Interviewer: The target is tRNA 2-thiouridine synthesizing protein B from Marinobacter: MNQIPDTGTLHILNKAPGHPRFVACLAAMSNQDTLILIENAVLALPDTDTVLPRQTLALEPDLEARGLSGTAEPGQQISHQQLVQLTEQHPRIISW

The starting antibody Fv is: VH: QVQLQESGPGLVKPSQTLSLTCSFSGFYKLKFQIDLGWIRQPSGKGLEWLAYIRGDDSKEYNPSLKSRLTISKDTSKNQVSLKITSVTAADTAVYFCARIFFNMPVYWGQGTLVTVSS VL: DIQMTQSTSSLSASVGDRVTITCRASQRVVFGVAWYQQKPGKAVKLLIYYADSLTSGVPSRFSGSGSGTDYTLTISSLQQEDFATYFCQQTQSTPLTFGQGTKLEIK

Computed backbone of the complex, before any changes:
Amino acid sequence: MNQIPDTGTLHILNKAPGHPRFVACLAAMSNQDTLILIENAVLALPDTDTVLPRQTLALEPDLEARGLSGTAEPGQQISHQQLVQLTEQHPRIISW
Amino acid sequence: QVQLQESGPGLVKPSQTLSLTCSFSGFYKLKFQIDLGWIRQPSGKGLEWLAYIRGDDSKEYNPSLKSRLTISKDTSKNQVSLKITSVTAADTAVYFCARIFFNMPVYWGQGTLVTVSS
Amino acid sequence: DIQMTQSTSSLSASVGDRVTITCRASQRVVFGVAWYQQKPGKAVKLLIYYADSLTSGVPSRFSGSGSGTDYTLTISSLQQEDFATYFCQQTQSTPLTFGQGTKLEIK
Repeated sequence: MNQIPDTGTLHILNKAPGHPRFVACLAAMSNQDTLILIENAVLALPDTDTVLPRQTLALEPDLEARGLSGTAEPGQQISHQQLVQLTEQHPRIISW
Repeated sequence: QVQLQESGPGLVKPSQTLSLTCSFSGFYKLKFQIDLGWIRQPSGKGLEWLAYIRGDDSKEYNPSLKSRLTISKDTSKNQVSLKITSVTAADTAVYFCARIFFNMPVYWGQGTLVTVSS
Repeated sequence: DIQMTQSTSSLSASVGDRVTITCRASQRVVFGVAWYQQKPGKAVKLLIYYADSLTSGVPSRFSGSGSGTDYTLTISSLQQEDFATYFCQQTQSTPLTFGQGTKLEIK
């Protein structure tokens, strides 16, 4: 039985909540897309005013540097190497 | 803090419909974006994924069982349900509810045993 | 569909041993394999995700490795509480598929 991989568009976002490009990024995403939060965008995880897409990942070093590792669910934190692997898997990538 | 608890009938006769319910709690920010699913383990066998339902009510079913499965969610009760029609002894298993993230069951319930016997 | 194979169904070991459990996918799995621990009477626990990432709260004696089709779970110094059944799972596509399980027993 063949299944289509869930590989939508990969969105890499480094803007914190409230930034115009943060809002634009979330508005552009479809249900199959993956959001990767890097740098100050990881502040979206503890932000109670932000509704995040179902497929949201965050770069583990950026969470750790900000004391936010505890805000992530199992599987939500990724390494830099895993980020590279994800970029290799996705034919469409948008950086915000 | 995440909790998942399965409830099922224990015993079901062949040809009947098996109905399972999972109550979930502890999903604060993500409860509207939560994928939830069902996995079973027949006695002496491995794990078999059955279905999951996404936050937007879209569904994925194991294609080998799809014609007999219905997954649904009641957000007002924090419950996800599974029905399996036309059961046989092969459907005897422990049934687990799970939080699914990127196709991984990241949190599991304790499981509920269902026996199909005449 | 991607088939997951754990060639060893049962493994006997002693406390303090280094234990390796293997898992093979029927085709390449680009973003990894998850590993689970199952003990009687307890909820199944995610140990490793994306092949080598350790779930928070899991002891550091657990590690995962592999790429493509061949994956391993390693316990560097086996403890009494590690006797359990271990499953691998491919996370790439539906249907979600698991290895048959490897039961780790006390020698």

Where do they meet?

Designer: Mostly along target loops, plus the helix bearing Gln82, Gln85, Leu86 and Gln89. Binder residues carry HC or LC, for heavy or light chain, and are numbered sequentially along each; unprefixed residues are the target's. HC Asp35 and HC Arg99 form salt bridges with Arg54 and Glu73, HC Phe101 and HC Phe102 cover Leu57, and LC Phe31 and LC Tyr50 lie against the helix. Nothing here is measured: every structure and effect on binding is a model's prediction.

Interviewer: What happens with HC F102M/LC F31R/LC Y50E?

Designer: A large predicted loss. This mutant cannot be placed reliably, so its contacts are unknown. Originally LC Phe31 covers Gln82, Gln85 and Leu86, while LC Tyr50 meets Gly75, Ile78 and Gln82. Charges may be poor substitutes for those rings, though no swap is isolated.

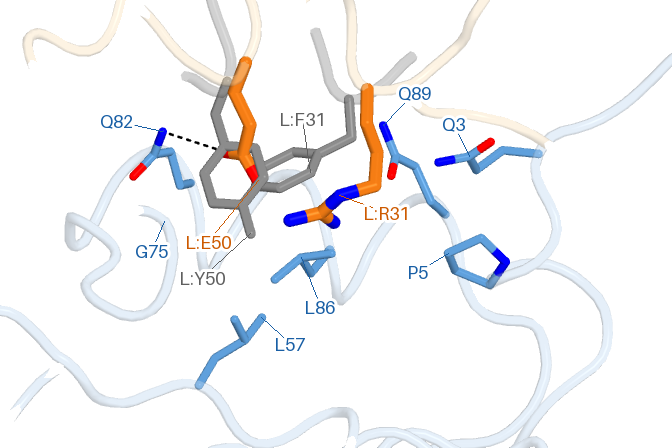
LC F31R/Y50E near Gly75, Gln82 and Leu86, with old side chains gray, new ones orange and target residues blue. Throughout, dashed lines are the polar contacts of just the one model drawn; the description keeps to bonds found in a majority of the models.

Interviewer: And HC D35E/R54Y?

Designer: It comes out behind the start in the prediction. The longer acid keeps the salt bridge to Arg54, and tyrosine removes a positive charge beside that same residue. But the binder shifts, losing contacts with Asn31, Val51 and Gln85. Geometry may outweigh the relief of repulsion.

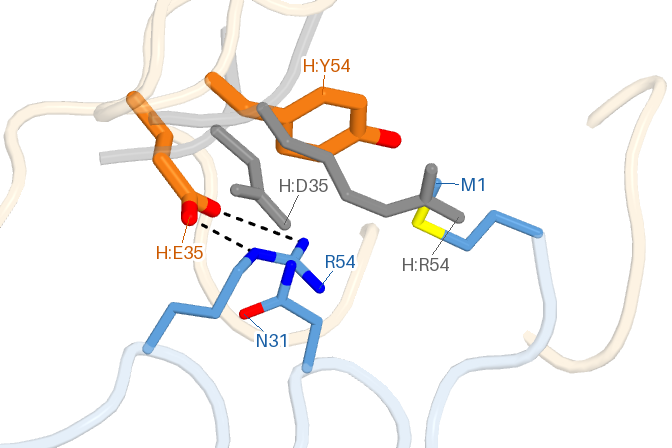
HC D35E/R54Y with the target's Asn31 and Arg54.

Interviewer: How about HC F102M/LC T55F/LC T94S?

Designer: The calculation strongly disfavors it. Methionine keeps Gln55 and Leu57 but gives up Thr34, LC Phe55 rests on Pro74 as threonine does, and LC Ser94 drops the hydrogen bond to Gln3. The binder also moves, breaking bonds to the Leu45 and Gln77 backbones, so the cost may be widely spread.

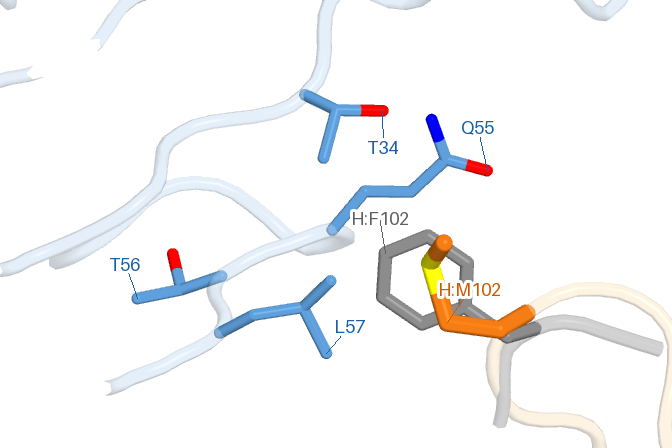
HC F102M beside Thr34, Gln55 and Leu57.

Interviewer: What does HC Y107H/LC S53D/LC S93G do?

Designer: It is expected to reduce affinity sharply. The smaller, more polar histidine lets go of Pro74, and glycine loses a faint contact with Gln3, although LC Asp53 preserves the bond to Gln82. Again the binder shifts and those two backbone bonds break. The start remains the incumbent.

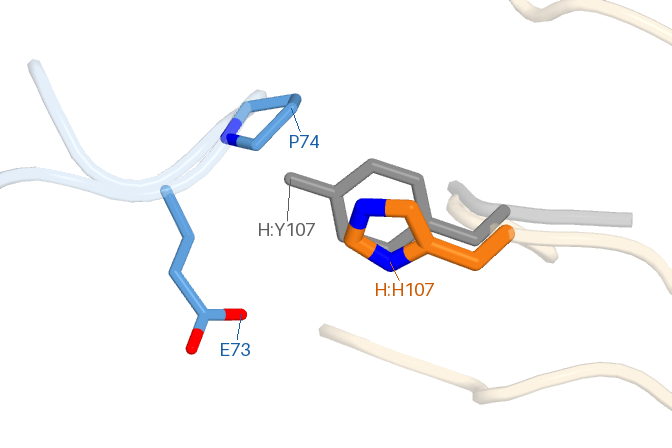
HC Y107H beside Glu73 and Pro74.

Interviewer: And HC R54Q/LC V30S/LC T91Y?

Designer: A predicted gain, so all three swaps carry forward. Neutral HC Gln54 still lies against Arg54, but now hydrogen-bonds to it and to Asn31. LC Ser30 has less contact with Gln89 than valine does, and LC position 91 stays clear of the target. Trading repulsion for hydrogen bonds is a plausible cause, though unproven; the earlier tyrosine removes the charge without adding those bonds.

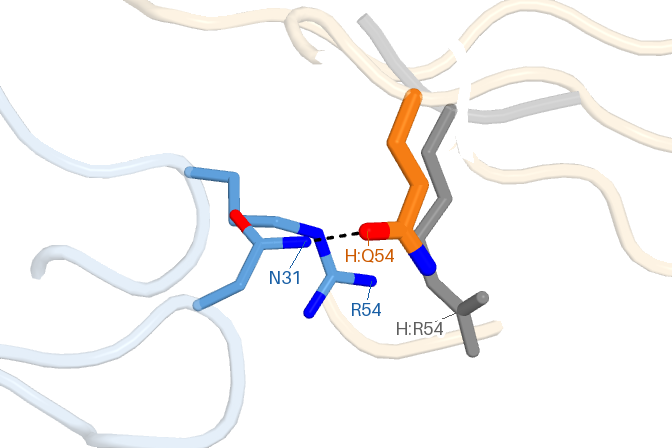
HC R54Q with the target's Asn31 and Arg54.

Interviewer: On that incumbent, what about HC Y107F/LC Y49R/LC S93G?

Designer: It comes out far behind in the prediction. Without the hydroxyl, HC Phe107 keeps Pro74 but loses Glu73. LC Arg49 stays on Gly75 and adds a bond to the Gln77 backbone, so contacts explain the size poorly. Glycine might loosen its loop, but it accompanies both swaps at HC position 107, leaving their effects entangled.

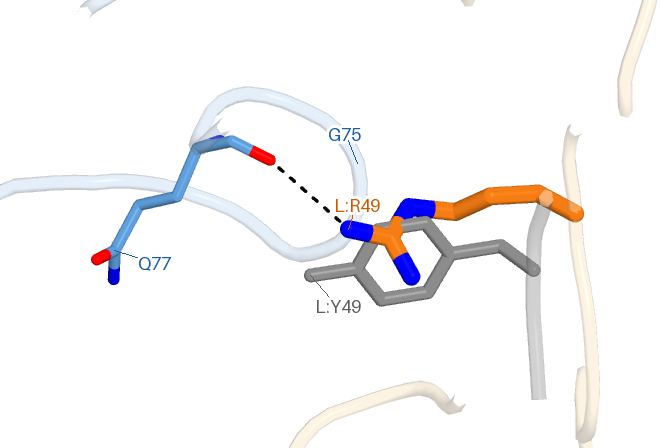
LC Y49R beside Gly75 and Gln77.

Interviewer: How does HC R99K/LC Q92V fare?

Designer: The predicted loss is large. Lysine retains the charge yet only grazes Glu73, suggesting that the salt bridge needs arginine's reach and forked tip. LC Val92, like the glutamine, merely skims the target's N-terminus. The binder shifts, and HC Gln54 loses its bond to Asn31.

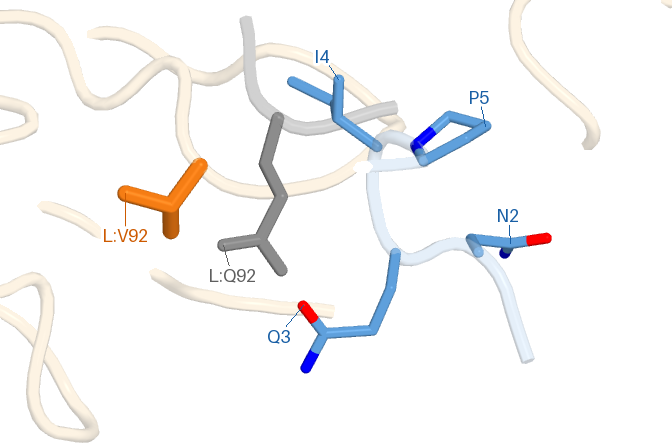
LC Q92V near Asn2, Gln3, Ile4 and Pro5.

Interviewer: And HC F32Y/HC F102M/LC Q92F?

Designer: Predicted affinity is essentially unchanged, so the incumbent stays. HC Tyr32 trades Leu45 for Thr56 and hydrogen-bonds to Gln76, methionine keeps Gln55 and Leu57, and LC Phe92 settles against Gln3. Meanwhile LC Phe31 leaves Gln82 and Leu86, perhaps cancelling what the new contacts offer.

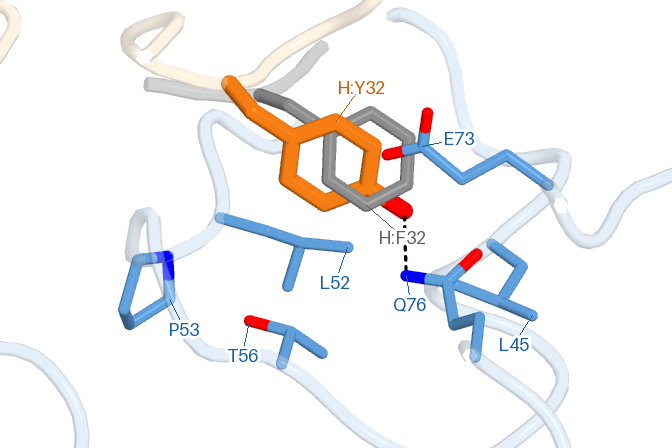
HC F32Y among Leu45, Leu52, Thr56 and Gln76.

Interviewer: What of HC F101H/LC R28T/LC S30M?

Designer: This mutant is disfavored by the calculation. Histidine holds Gly75 and Gln76 but loses Thr56 and Leu57, where phenylalanine's nonpolar ring probably fits better. LC Met30 makes fuller contact with Gln89, which does not rescue the combination, and LC position 28 engages nothing consistently either way.

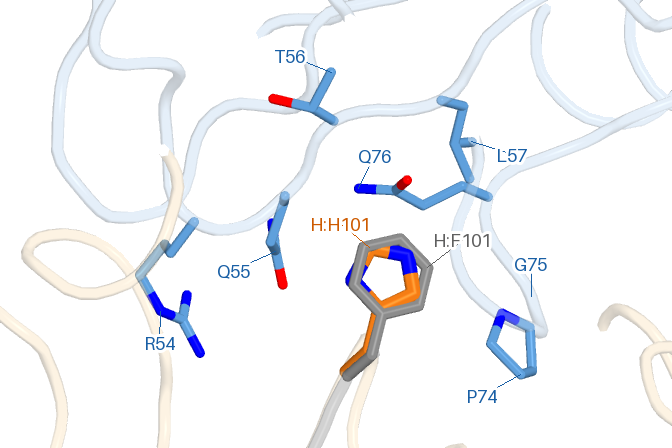
HC F101H among Thr56, Leu57, Gly75 and Gln76.

Interviewer: And HC E60F/F102M?

Designer: It is expected to enhance affinity and becomes the incumbent. HC Glu60 has no stable partner, whereas phenylalanine there reaches Ile4 and Pro5; LC Thr94 also closes onto Ile4. Methionine preserves the packing against Gln55 and Leu57. Covering a fresh hydrophobic patch seems the likelier explanation, but the swaps arrive together.

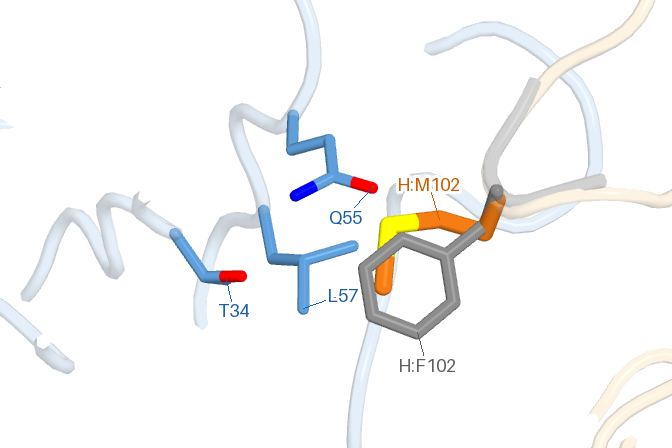
HC F102M with Thr34, Gln55 and Leu57.

Interviewer: From there, how does HC V106I/LC T55Q/LC Q92F do?

Designer: It comes out behind in the prediction. HC Ile106 and LC Gln55 both keep Pro74, and the glutamine adds a bond to the Gly75 backbone. LC Phe92 gains only a brush with Ile4. The cost may lie elsewhere: HC Tyr107 loses Glu73, and LC Phe31 loses Gln82 and Leu86.

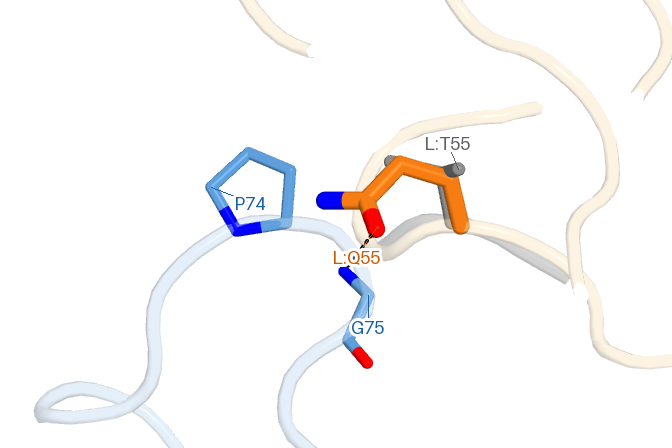
LC T55Q beside Pro74 and Gly75.

Interviewer: What about HC F32Y/HC P105F/LC Q92F?

Designer: A predicted loss. Here neither HC position holds the target before or after, and LC Phe92 just skims Ile4. The same Glu73, Gln82 and Leu86 contacts disappear. Every mutant containing LC Q92F loses those two helix contacts, suggesting that the added ring disturbs LC Phe31.

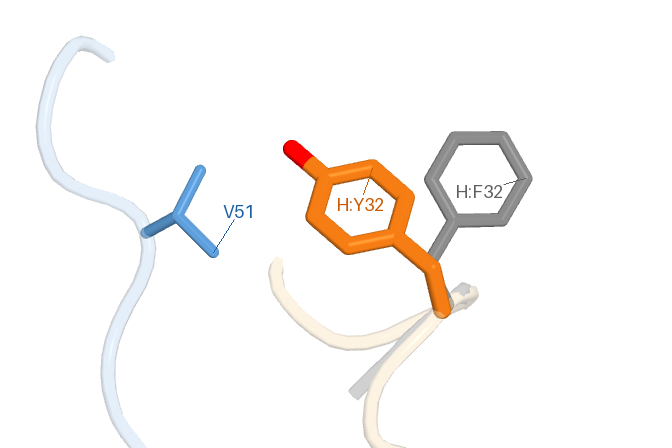
HC F32Y near Val51.

Interviewer: And HC M102F/LC T94S?

Designer: That is expected to reduce affinity. Phenylalanine regains Thr34 alongside Gln55 and Leu57, but serine, lacking threonine's methyl group, loses Ile4. Both mutants containing LC T94S are disfavored, so that methyl may matter, although both also alter HC position 102.

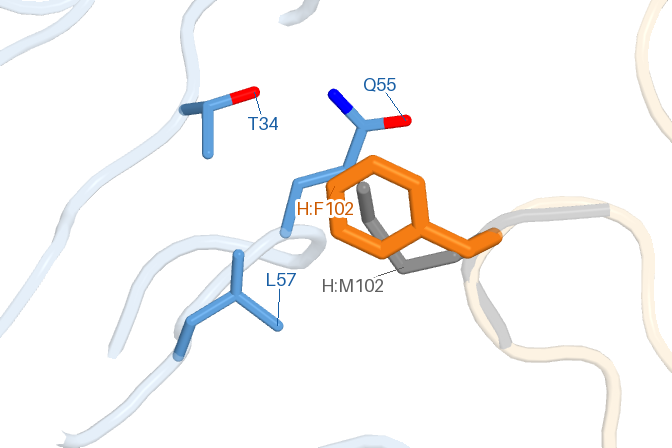
HC M102F beside Thr34, Gln55 and Leu57.

Interviewer: What comes of HC Y28N/HC K29V/LC F31S?

Designer: The prediction is about level, and the incumbent stays. HC Asn28 gives up Pro46, and HC Val29 cannot make lysine's bonds to the Ala44 and Leu45 backbones. However, HC Lys31 takes over those bonds, while LC Ser31 exchanges the ring's helix packing for a hydrogen bond to Gln89. These replacements may explain the tolerance.

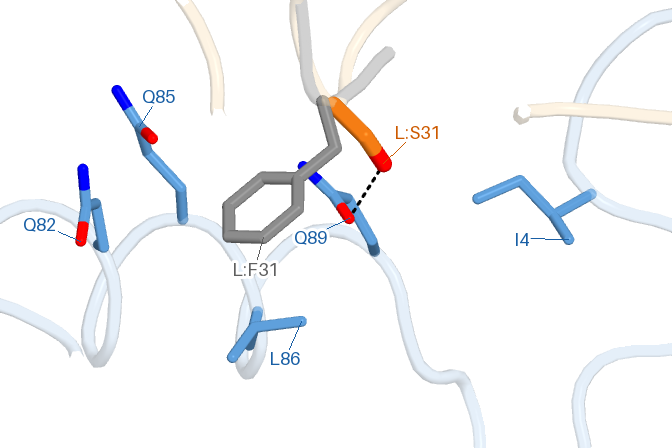
LC F31S near Gln82, Gln85, Leu86 and Gln89.

Interviewer: And HC F60S/LC Y50S?

Designer: It is heavily disfavored by the calculation. HC Ser60 no longer covers Ile4 and Pro5, and LC Ser50 loses the Gly75 backbone bond along with packing against Gly75, Ile78 and Gln82. Serine appears too short at both sites, though their shares of the loss are unknown.

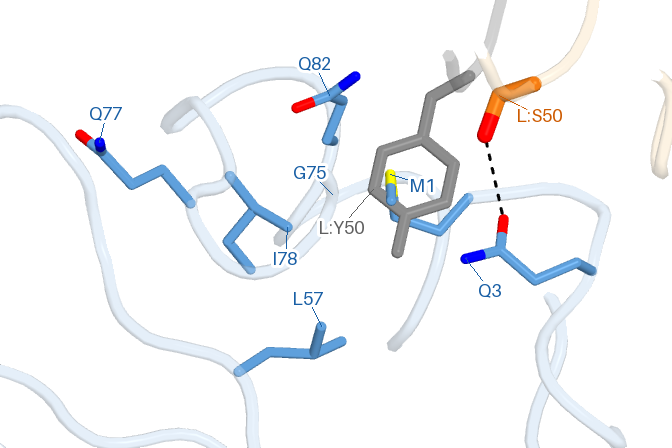
LC Y50S near Met1, Gly75, Ile78 and Gln82.

Interviewer: Which design is best overall?

Designer: The one carrying HC R54Q/E60F/F102M and LC V30S/T91Y, a large predicted gain over the start, with a confidently modelled interface: VH: QVQLQESGPGLVKPSQTLSLTCSFSGFYKLKFQIDLGWIRQPSGKGLEWLAYIQGDDSKFYNPSLKSRLTISKDTSKNQVSLKITSVTAADTAVYFCARIFMNMPVYWGQGTLVTVSS VL: DIQMTQSTSSLSASVGDRVTITCRASQRVSFGVAWYQQKPGKAVKLLIYYADSLTSGVPSRFSGSGSGTDYTLTISSLQQEDFATYFCQQYQSTPLTFGQGTKLEIK

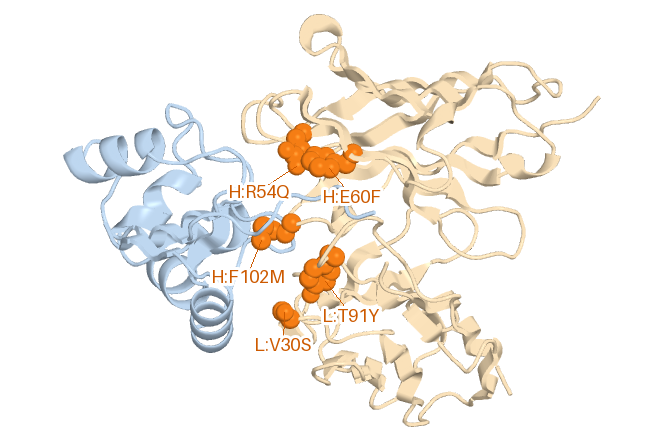
The final complex, with the target pale blue, the binder pale orange and side chains that differ from the start as orange spheres.

Interviewer: So what does this target want from a binder?

Designer: The predictions favor nonpolar packing flanked by well-fitted polar contacts. That means rings at HC Phe60 for Ile4 and Pro5, HC Phe101 for Leu57, HC Tyr107 for Glu73 and Pro74, and LC Tyr50 for Gly75 and Gln82, supported by HC Met102 and LC Thr94. Glu73 is best matched by HC Arg99, and the target's Arg54 by the short acid HC Asp35 with neutral HC Gln54 nearby.

They lean against shrinking those rings, placing positive charge beside Arg54, adding bulk at LC position 92, or putting glycine at LC position 93. HC Tyr28, HC Lys29 and LC Phe31 look replaceable when other contacts compensate. Since every mutant combines swaps, each of these preferences is an inference.